Interviewer: The starting design is a nanobody against Colicin-D from Serratia rubidaea.

Target: MSNERNGGDQPGNELGWYAYPGDSQNAERELGKRLDKKFKHAAEFGIADTQKNHAALIKFRDAVTAHLTDRDTIKWGTYLPIKDSTVFFNTKTKNVVVLSGDNHFVSGWRLQEGTQQYKKCIEQGILG

Starting nanobody: QVQLVESGGGLVQAGGSLRLSCAASGRTISPGTMAWFRQAPGKEREFVAAVTGRGSTYYADSVKGRFTISRDNAKNTVFLQMNSLKPEDTAVYYCAAQVFVLPVRSPEDYHYWGQGTQVTVSS

This is the structural model for those sequences.
Amino acid sequence: MSNERNGGDQPGNELGWYAYPGDSQNAERELGKRLDKKFKHAAEFGIADTQKNHAALIKFRDAVTAHLTDRDTIKWGTYLPIKDSTVFFNTKTKNVVVLSGDNHFVSGWRLQEGTQQYKKCIEQGILG
Amino acid sequence: QVQLVESGGGLVQAGGSLRLSCAASGRTISPGTMAWFRQAPGKEREFVAAVTGRGSTYYADSVKGRFTISRDNAKNTVFLQMNSLKPEDTAVYYCAAQVFVLPVRSPEDYHYWGQGTQVTVSS
Repeated sequence: MSNERNGGDQPGNELGWYAYPGDSQNAERELGKRLDKKFKHAAEFGIADTQKNHAALIKFRDAVTAHLTDRDTIKWGTYLPIKDSTVFFNTKTKNVVVLSGDNHFVSGWRLQEGTQQYKKCIEQGILG
Repeated sequence: QVQLVESGGGLVQAGGSLRLSCAASGRTISPGTMAWFRQAPGKEREFVAAVTGRGSTYYADSVKGRFTISRDNAKNTVFLQMNSLKPEDTAVYYCAAQVFVLPVRSPEDYHYWGQGTQVTVSS
């Protein structure tokens, strides 16, 4: 039973905290919204599609899954905008995927070596 | 790579109870949702129950009120208490885990699977 109609609020820095993994359709809808919002990063995960449609979002979802199950991905760091978040860093691709404390997908992108973001993440476990 | 190991299956008379356990081991990525699916001979694998990392639970209509899913967050172990068992519950029961939140009822959305444990309910 879904009770989120009045609980829906600001999507920004609290998105992962208020997302309910309700029935299957609620979870799929929320993930789809996040993948859609973050599709600008899909190319960094090897997605060649330039048009954002359902098929491309499925490819992006599958790329997130591949990242999280890859043996070179390590749990390392926290993403500052999301309290209790976890960064999953792949030592080969240099990609990160961020999950909320409830394991909802937040975002993912490739860290650019030589940037302050990269150095801070690698050296201090702080992304953001 | 996460390994899931089920235990607790067996033969039981209709009306009886069994408790299944599934322990996750391997990499330290905590699984999000853990679930039980079952498959009877000649049928597709079907959803039984799921529990999220925060403890929200979901059940197939056919088991609601008879089965209870729970988890031990410290040990990454999920349990399925099966009461009032019926012959129709006879199946291989599989434990499954997601690495991030996805719809809970579709087997395609689970990333790690156990080898299954047989439950046989005699009339």

How does it sit?

Designer: Numbering runs sequentially along each chain, without an antibody scheme. In CDR3, F100 nestles among target L31, V64, T65, L68 and L99, while V101 pairs backbones with target N103. In CDR2, R54 forms a salt bridge with target D102, and in CDR1, I29 rests on target F88. Every structure here, and every gain, loss or tie, is computed rather than measured. Each mutant is compared with the baseline, the best design so far.

Interviewer: Would T52I+Y112V disrupt binding?

Designer: Yes, predicted binding is disrupted. Binder T52 has no steady contact, while Y112 lies against target T69. The mutant has no reliable pose. Valine may be too short to reach that threonine, but either mutation could be responsible.

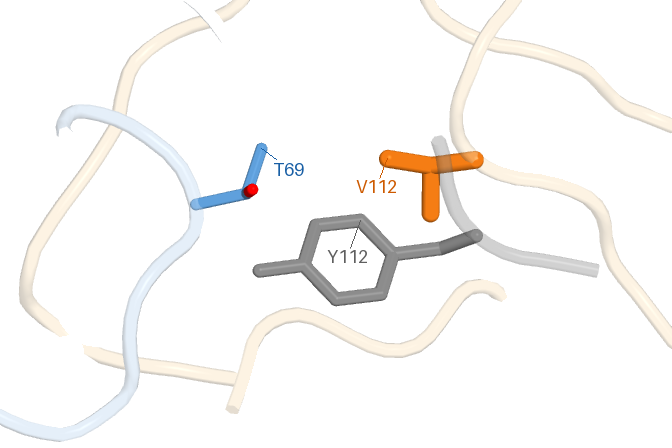
Y112V beside target T69, with the old side chain gray, the new one orange and target residues blue. Here and below, any dashes link polar atoms that lie close in one sampled model; some don't hold up in repeat predictions, and the text doesn't count them.

Interviewer: Is G53F+R105S+D109Y an upgrade over the baseline?

Designer: No, it's a predicted sideways move, so the baseline stays. None of the original residues holds a steady contact. In a shifted pose, F53 grazes target G101 and N103, S105 target S24, and Y109 target E28 and R61. Such glancing contacts apparently add little.

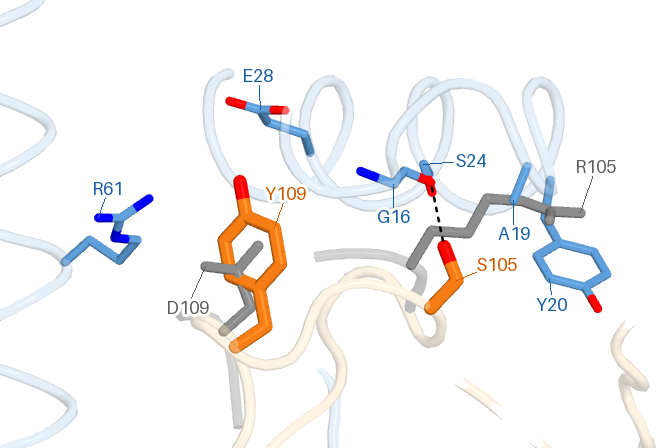
R105S+D109Y, with target residues including S24, E28 and R61.

Interviewer: If V104Y+H111S were made, would binding suffer?

Designer: Yes, it is expected to suffer badly. Binder V104 only brushes target S24, and H111 leans on target T65. No dependable pose emerges. Tyrosine might be too bulky, and serine might give up the histidine's packing.

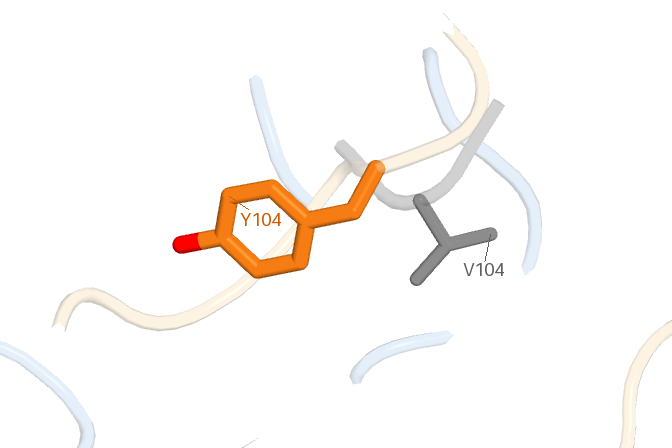
V104Y laid onto the baseline pose, with no target residue close enough to draw.

Interviewer: Which direction does affinity move with Y58F+D109E+Y112A?

Designer: Downward, in the prediction. Binder Y58 lies on target G22 and D23 and hydrogen-bonds to that glycine's backbone. Binder D109 has no steady partner, and Y112 covers target T69. The mutant's placement is uncertain, but losing a hydroxyl at 58 and a ring at 112 could both cost contacts.

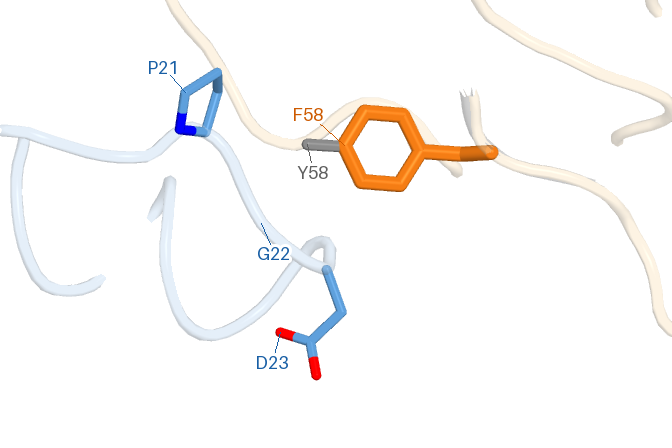
Y58F laid onto the baseline pose, near target P21, G22 and D23.

Interviewer: Would G32N+P103I disrupt binding?

Designer: Yes, modelled binding weakens. Binder G32 skims target N103, and P103 fits against target S24 and E28. The new contacts can't be assigned with confidence. Proline may hold CDR3 in a useful shape, and asparagine may need more room than position 32 offers.

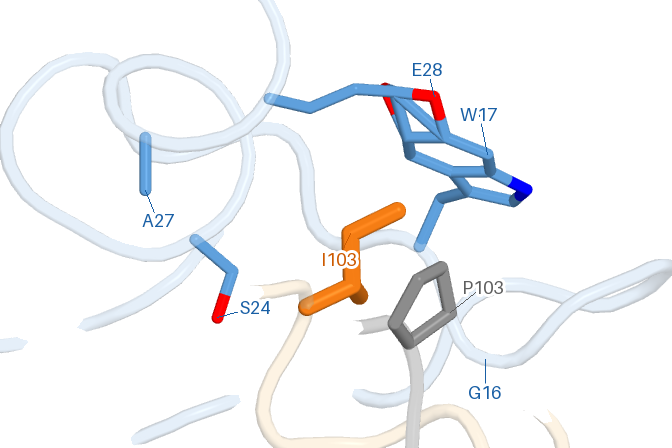
P103I, with target residues including S24, A27 and E28.

Interviewer: Is S30E+Y58H+L102F an upgrade?

Designer: No, it's a predicted downgrade. In the baseline, the S30 backbone bonds to target N103, Y58 engages target G22 and D23, and L102 lightly touches target A27, L31 and R61. With charge and shape changing across all three loops and no trustworthy pose, the cause stays open.

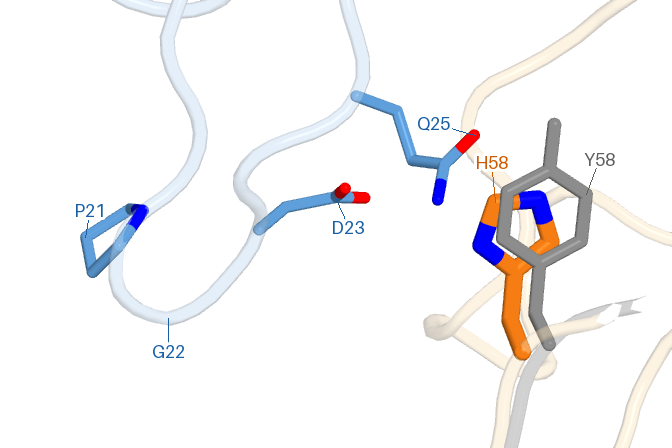
Y58H near target P21, G22, D23 and Q25.

Interviewer: If G32E+R54H+L102D were made, would binding suffer?

Designer: Yes, computed binding suffers severely. No clear pose results, but histidine is unlikely to preserve the salt bridge from binder R54 to target D102. The mutant also puts acids at positions bordering target N103 and the hydrophobic target L31, where shielding a charge from water could be costly.

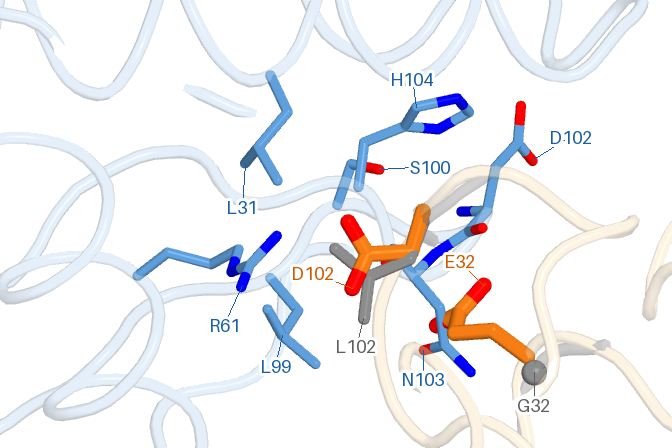
L102D+G32E laid onto the baseline pose, with target residues including L31, R61, D102 and N103.

Interviewer: Which way does affinity move with G32R+F100Y?

Designer: Sharply downward, by the prediction. Binder F100 occupies the largely hydrophobic pocket around target L31, V64 and L68, which may suit a hydroxyl poorly. Arginine could also crowd target N103, which glycine only grazes. The mutant has no settled pose to distinguish these explanations.

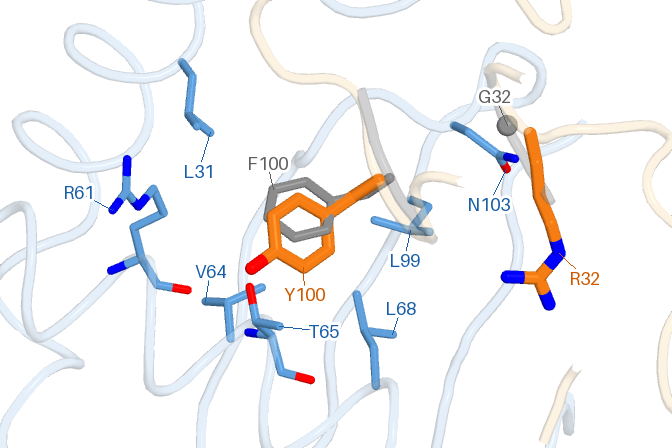
F100Y+G32R laid onto the baseline pose, with target residues including L31, V64, L68 and N103.

Interviewer: Would G53K+R105Y disrupt binding?

Designer: No, it enhances predicted binding, and this mutant becomes the baseline. Neither original residue has a steady contact. Now K53 lies against target N103 and hydrogen-bonds to it, while Y105 brushes target D23. Lysine's reach and polar tip plausibly suit the asparagine, though the gain belongs to the pair.

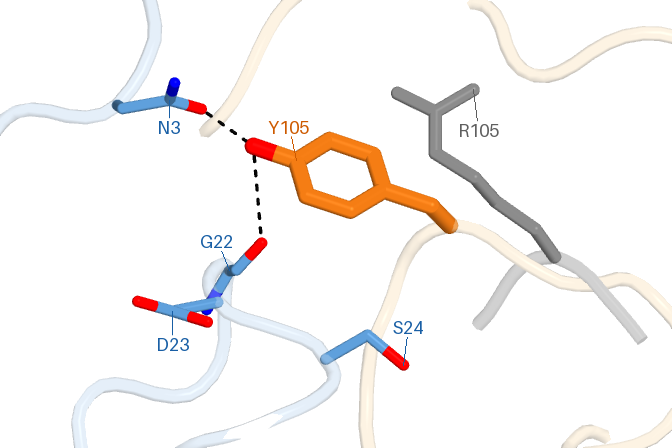
R105Y near target N3, G22, D23 and S24.

Interviewer: Is T52S+R54N+Y112T an upgrade over that baseline?

Designer: No, it's a large predicted downgrade. Binder T52 has no steady contact to lose, but asparagine lacks the charge that pairs R54 with target D102, and threonine offers target T69 less surface than Y112 does. These are inferences, since the mutant can't be placed reliably.

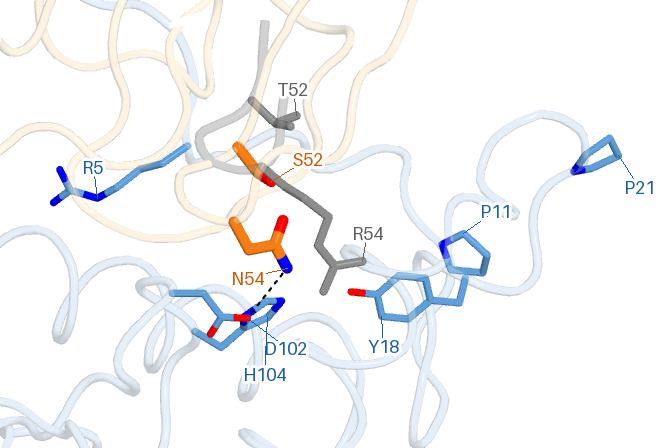
R54N+T52S, with target residues including P21, D102 and H104.

Interviewer: If S30I+G55S+V104I were made, would binding suffer?

Designer: No, it is actually expected to improve greatly, and all three join the baseline. Binder V104 has no steady contact, whereas I104 reaches target P21 and G22, so its extra carbon may fill a gap. Position 30 grazes target N103 before and after, position 55 remains without a steady partner, and K53 loses its packing against target N103. The contacts don't establish each mutation's share.

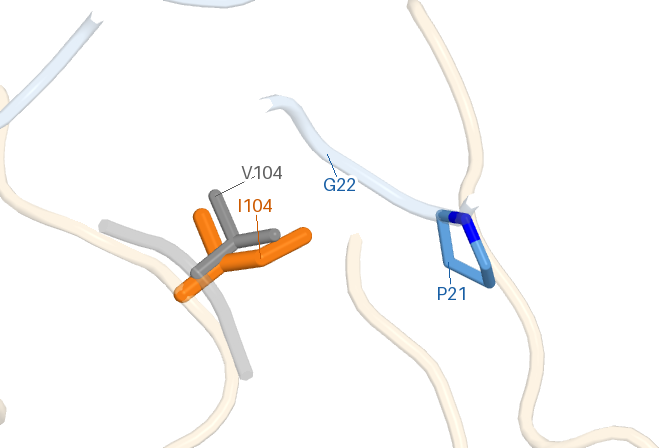
V104I beside target P21 and G22.

Interviewer: Which direction does affinity take with I29D+S106D+P107E?

Designer: Steeply downward, as modelled. Binder I29 rests on target F88, while binder S106 and P107 have no steady contacts. The mutant yields no convincing pose. Adding three acids or removing a proline that may shape CDR3 could be responsible, but the contacts don't settle it.

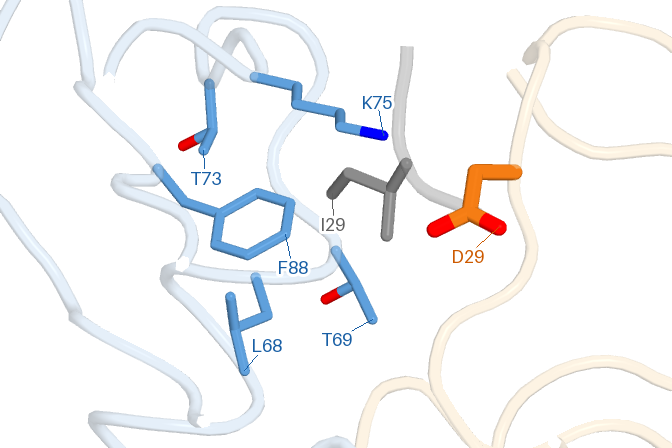
I29D laid onto the baseline pose, with target residues including K75 and F88.

Interviewer: Would Y58E+F100Y+I104F disrupt binding?

Designer: Yes, predicted binding is heavily disrupted. Binder Y100 stays in the pocket and hydrogen-bonds to target T65 and the target R61 backbone, but loses target F105. The pose shifts: position 58 moves from target G22 to P21, and 104 from target P21 and G22 to A19. Binder P31 gains a backbone bond to target N103, while P103 loses target S24 and Y105 its bond to target G22. New hydrogen bonds apparently don't make up for the displaced packing.

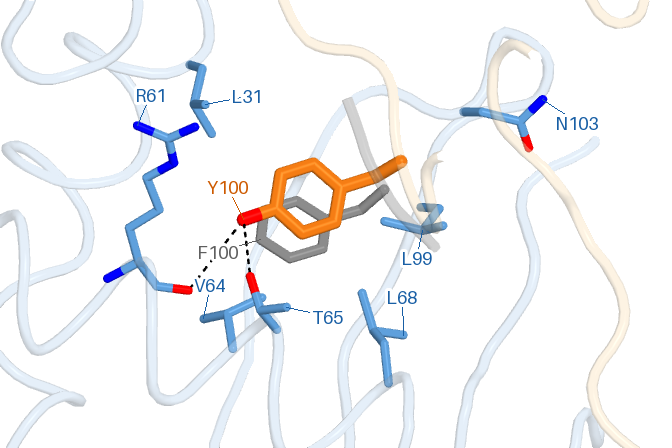
F100Y among target residues including L31, R61, T65 and L68.

Interviewer: Is L102M+P103Q+Y105I an upgrade?

Designer: No, it's a computed downgrade. Methionine keeps leucine's contact with target R61, but glutamine retains only target E28, where proline also covers target S24 and A27. Isoleucine loses tyrosine's packing and hydrogen bond at target G22. As the pose shifts, binder Y58 and I104 leave that glycine too, suggesting these contacts depend on one another.

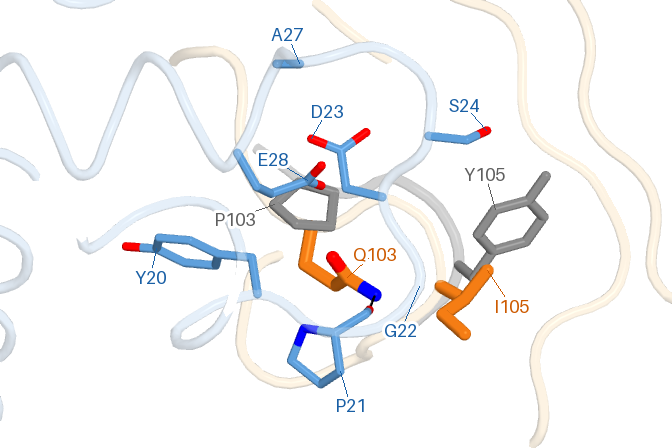
P103Q+Y105I, with target residues including G22, S24, A27 and E28.

Interviewer: If I29D+G32A+V99I were made, would binding suffer?

Designer: No, predicted binding improves, making this the baseline. Binder A32 presses on target N103, which glycine only skims, so a methyl seems to fit. Binder I99 keeps target L68, drops target T69 and gains a backbone bond to target N103. Binder D29 still lies against target F88, suggesting I29D alone doesn't explain the earlier loss. Elsewhere, binder Q1 meets target R71 and R27 engages target L68 and F88, while V101 loses its packing on target N103.

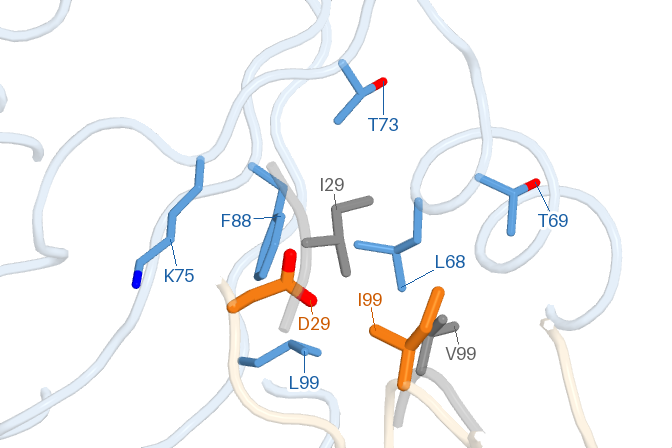
V99I+I29D, with target residues including L68, T69, K75 and F88.

Interviewer: Which direction does affinity move with F100K+Y105R?

Designer: Far downward, in the prediction. The nanobody adopts a different pose. Binder K100 has no steady contact, probably because the pocket that holds phenylalanine disfavors a charge. Position 105 abandons target M1 and G22 for target R71, bonding to its backbone but bringing two positive charges together.

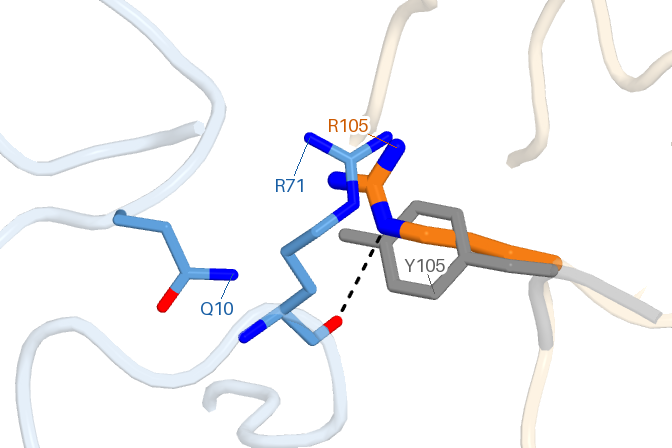
Y105R near target Q10 and R71, with the old binder laid onto the new pose.

Interviewer: Would Y58F+F100Y disrupt binding?

Designer: Yes, modelled binding is severely disrupted. In a different pose, Y100 sits outside the pocket against target N103 and H104, bonding to the histidine. Position 58 trades its packing on target E4 and G22 and its bond to target D9 for contact with target T69. One hydroxyl is removed and another added, and either change could matter.

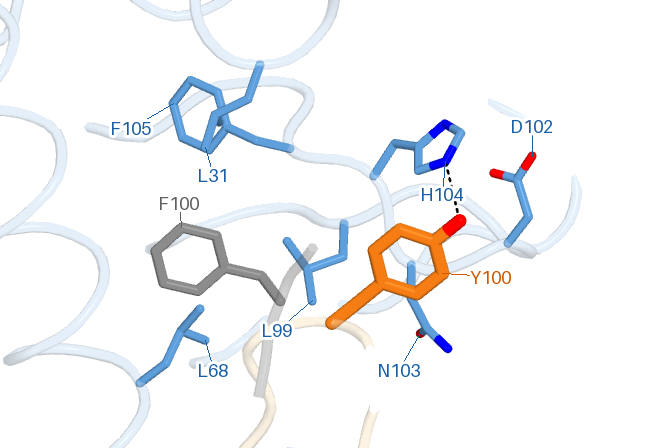
F100Y, with target residues including L31, L68, N103 and H104.

Interviewer: Is R54S+I99V+E108S an upgrade?

Designer: No, it's a major predicted downgrade. Valine keeps isoleucine's contacts with target L68 and N103, and position 108 has no steady partner either way. Binder S54 loses the salt bridge to target D102, the likeliest cause, though it isn't isolated. The pose shifts, adding contacts at target D23 and N103 but separating binder R27, T52 and S56 from target F88, P21 and N6, respectively.

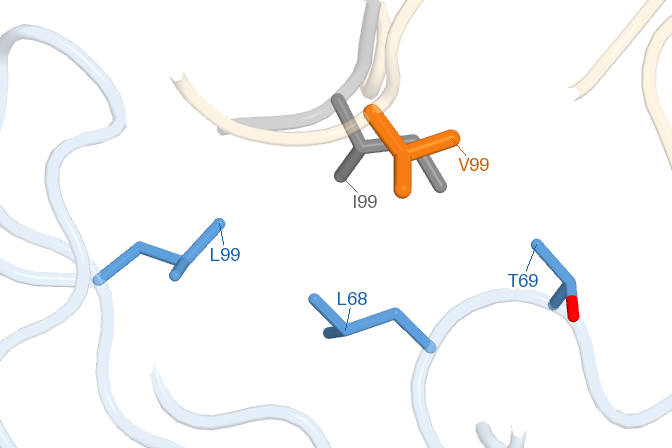
I99V near target L68, T69 and L99.

Interviewer: Which design comes out best overall?

Designer: The one carrying I29D+S30I+G32A+G53K+G55S+V99I+V104I+R105Y. It is predicted to bind far better than the start, with a confidently modelled interface.

Final nanobody: QVQLVESGGGLVQAGGSLRLSCAASGRTDIPATMAWFRQAPGKEREFVAAVTKRSSTYYADSVKGRFTISRDNAKNTVFLQMNSLKPEDTAVYYCAAQIFVLPIYSPEDYHYWGQGTQVTVSS

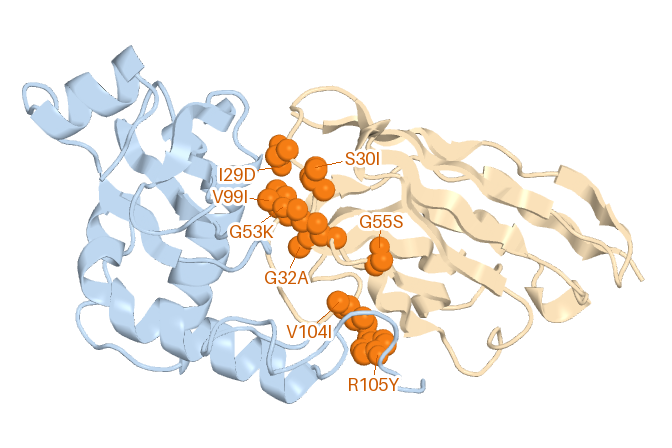
The whole final complex, with the target pale blue, the binder pale orange and side chains that differ from the start as orange spheres.

Interviewer: What does this target want from a binder?

Designer: The mutations all come in groups, so preferences at single positions are inferred. The predictions favor phenylalanine at binder 100 for the pocket of target L31, V64, T65, L68 and L99, and arginine at 54 for target D102. Around target N103, they favor backbone bonds from binder 30, 99 and 101, a small alanine at 32 and a long hydrogen-bond donor, lysine, at 53.

Along target P21 to E28, they favor binder tyrosines at 58 and 105, proline at 103 and isoleucine at 104, with binder Y112 kept against target T69. They disfavor mutants that put a hydroxyl or charge at binder 100, a larger polar residue at 32 or an aromatic ring at 104, and those that replace binder R54, Y58 or P103 or shrink Y112.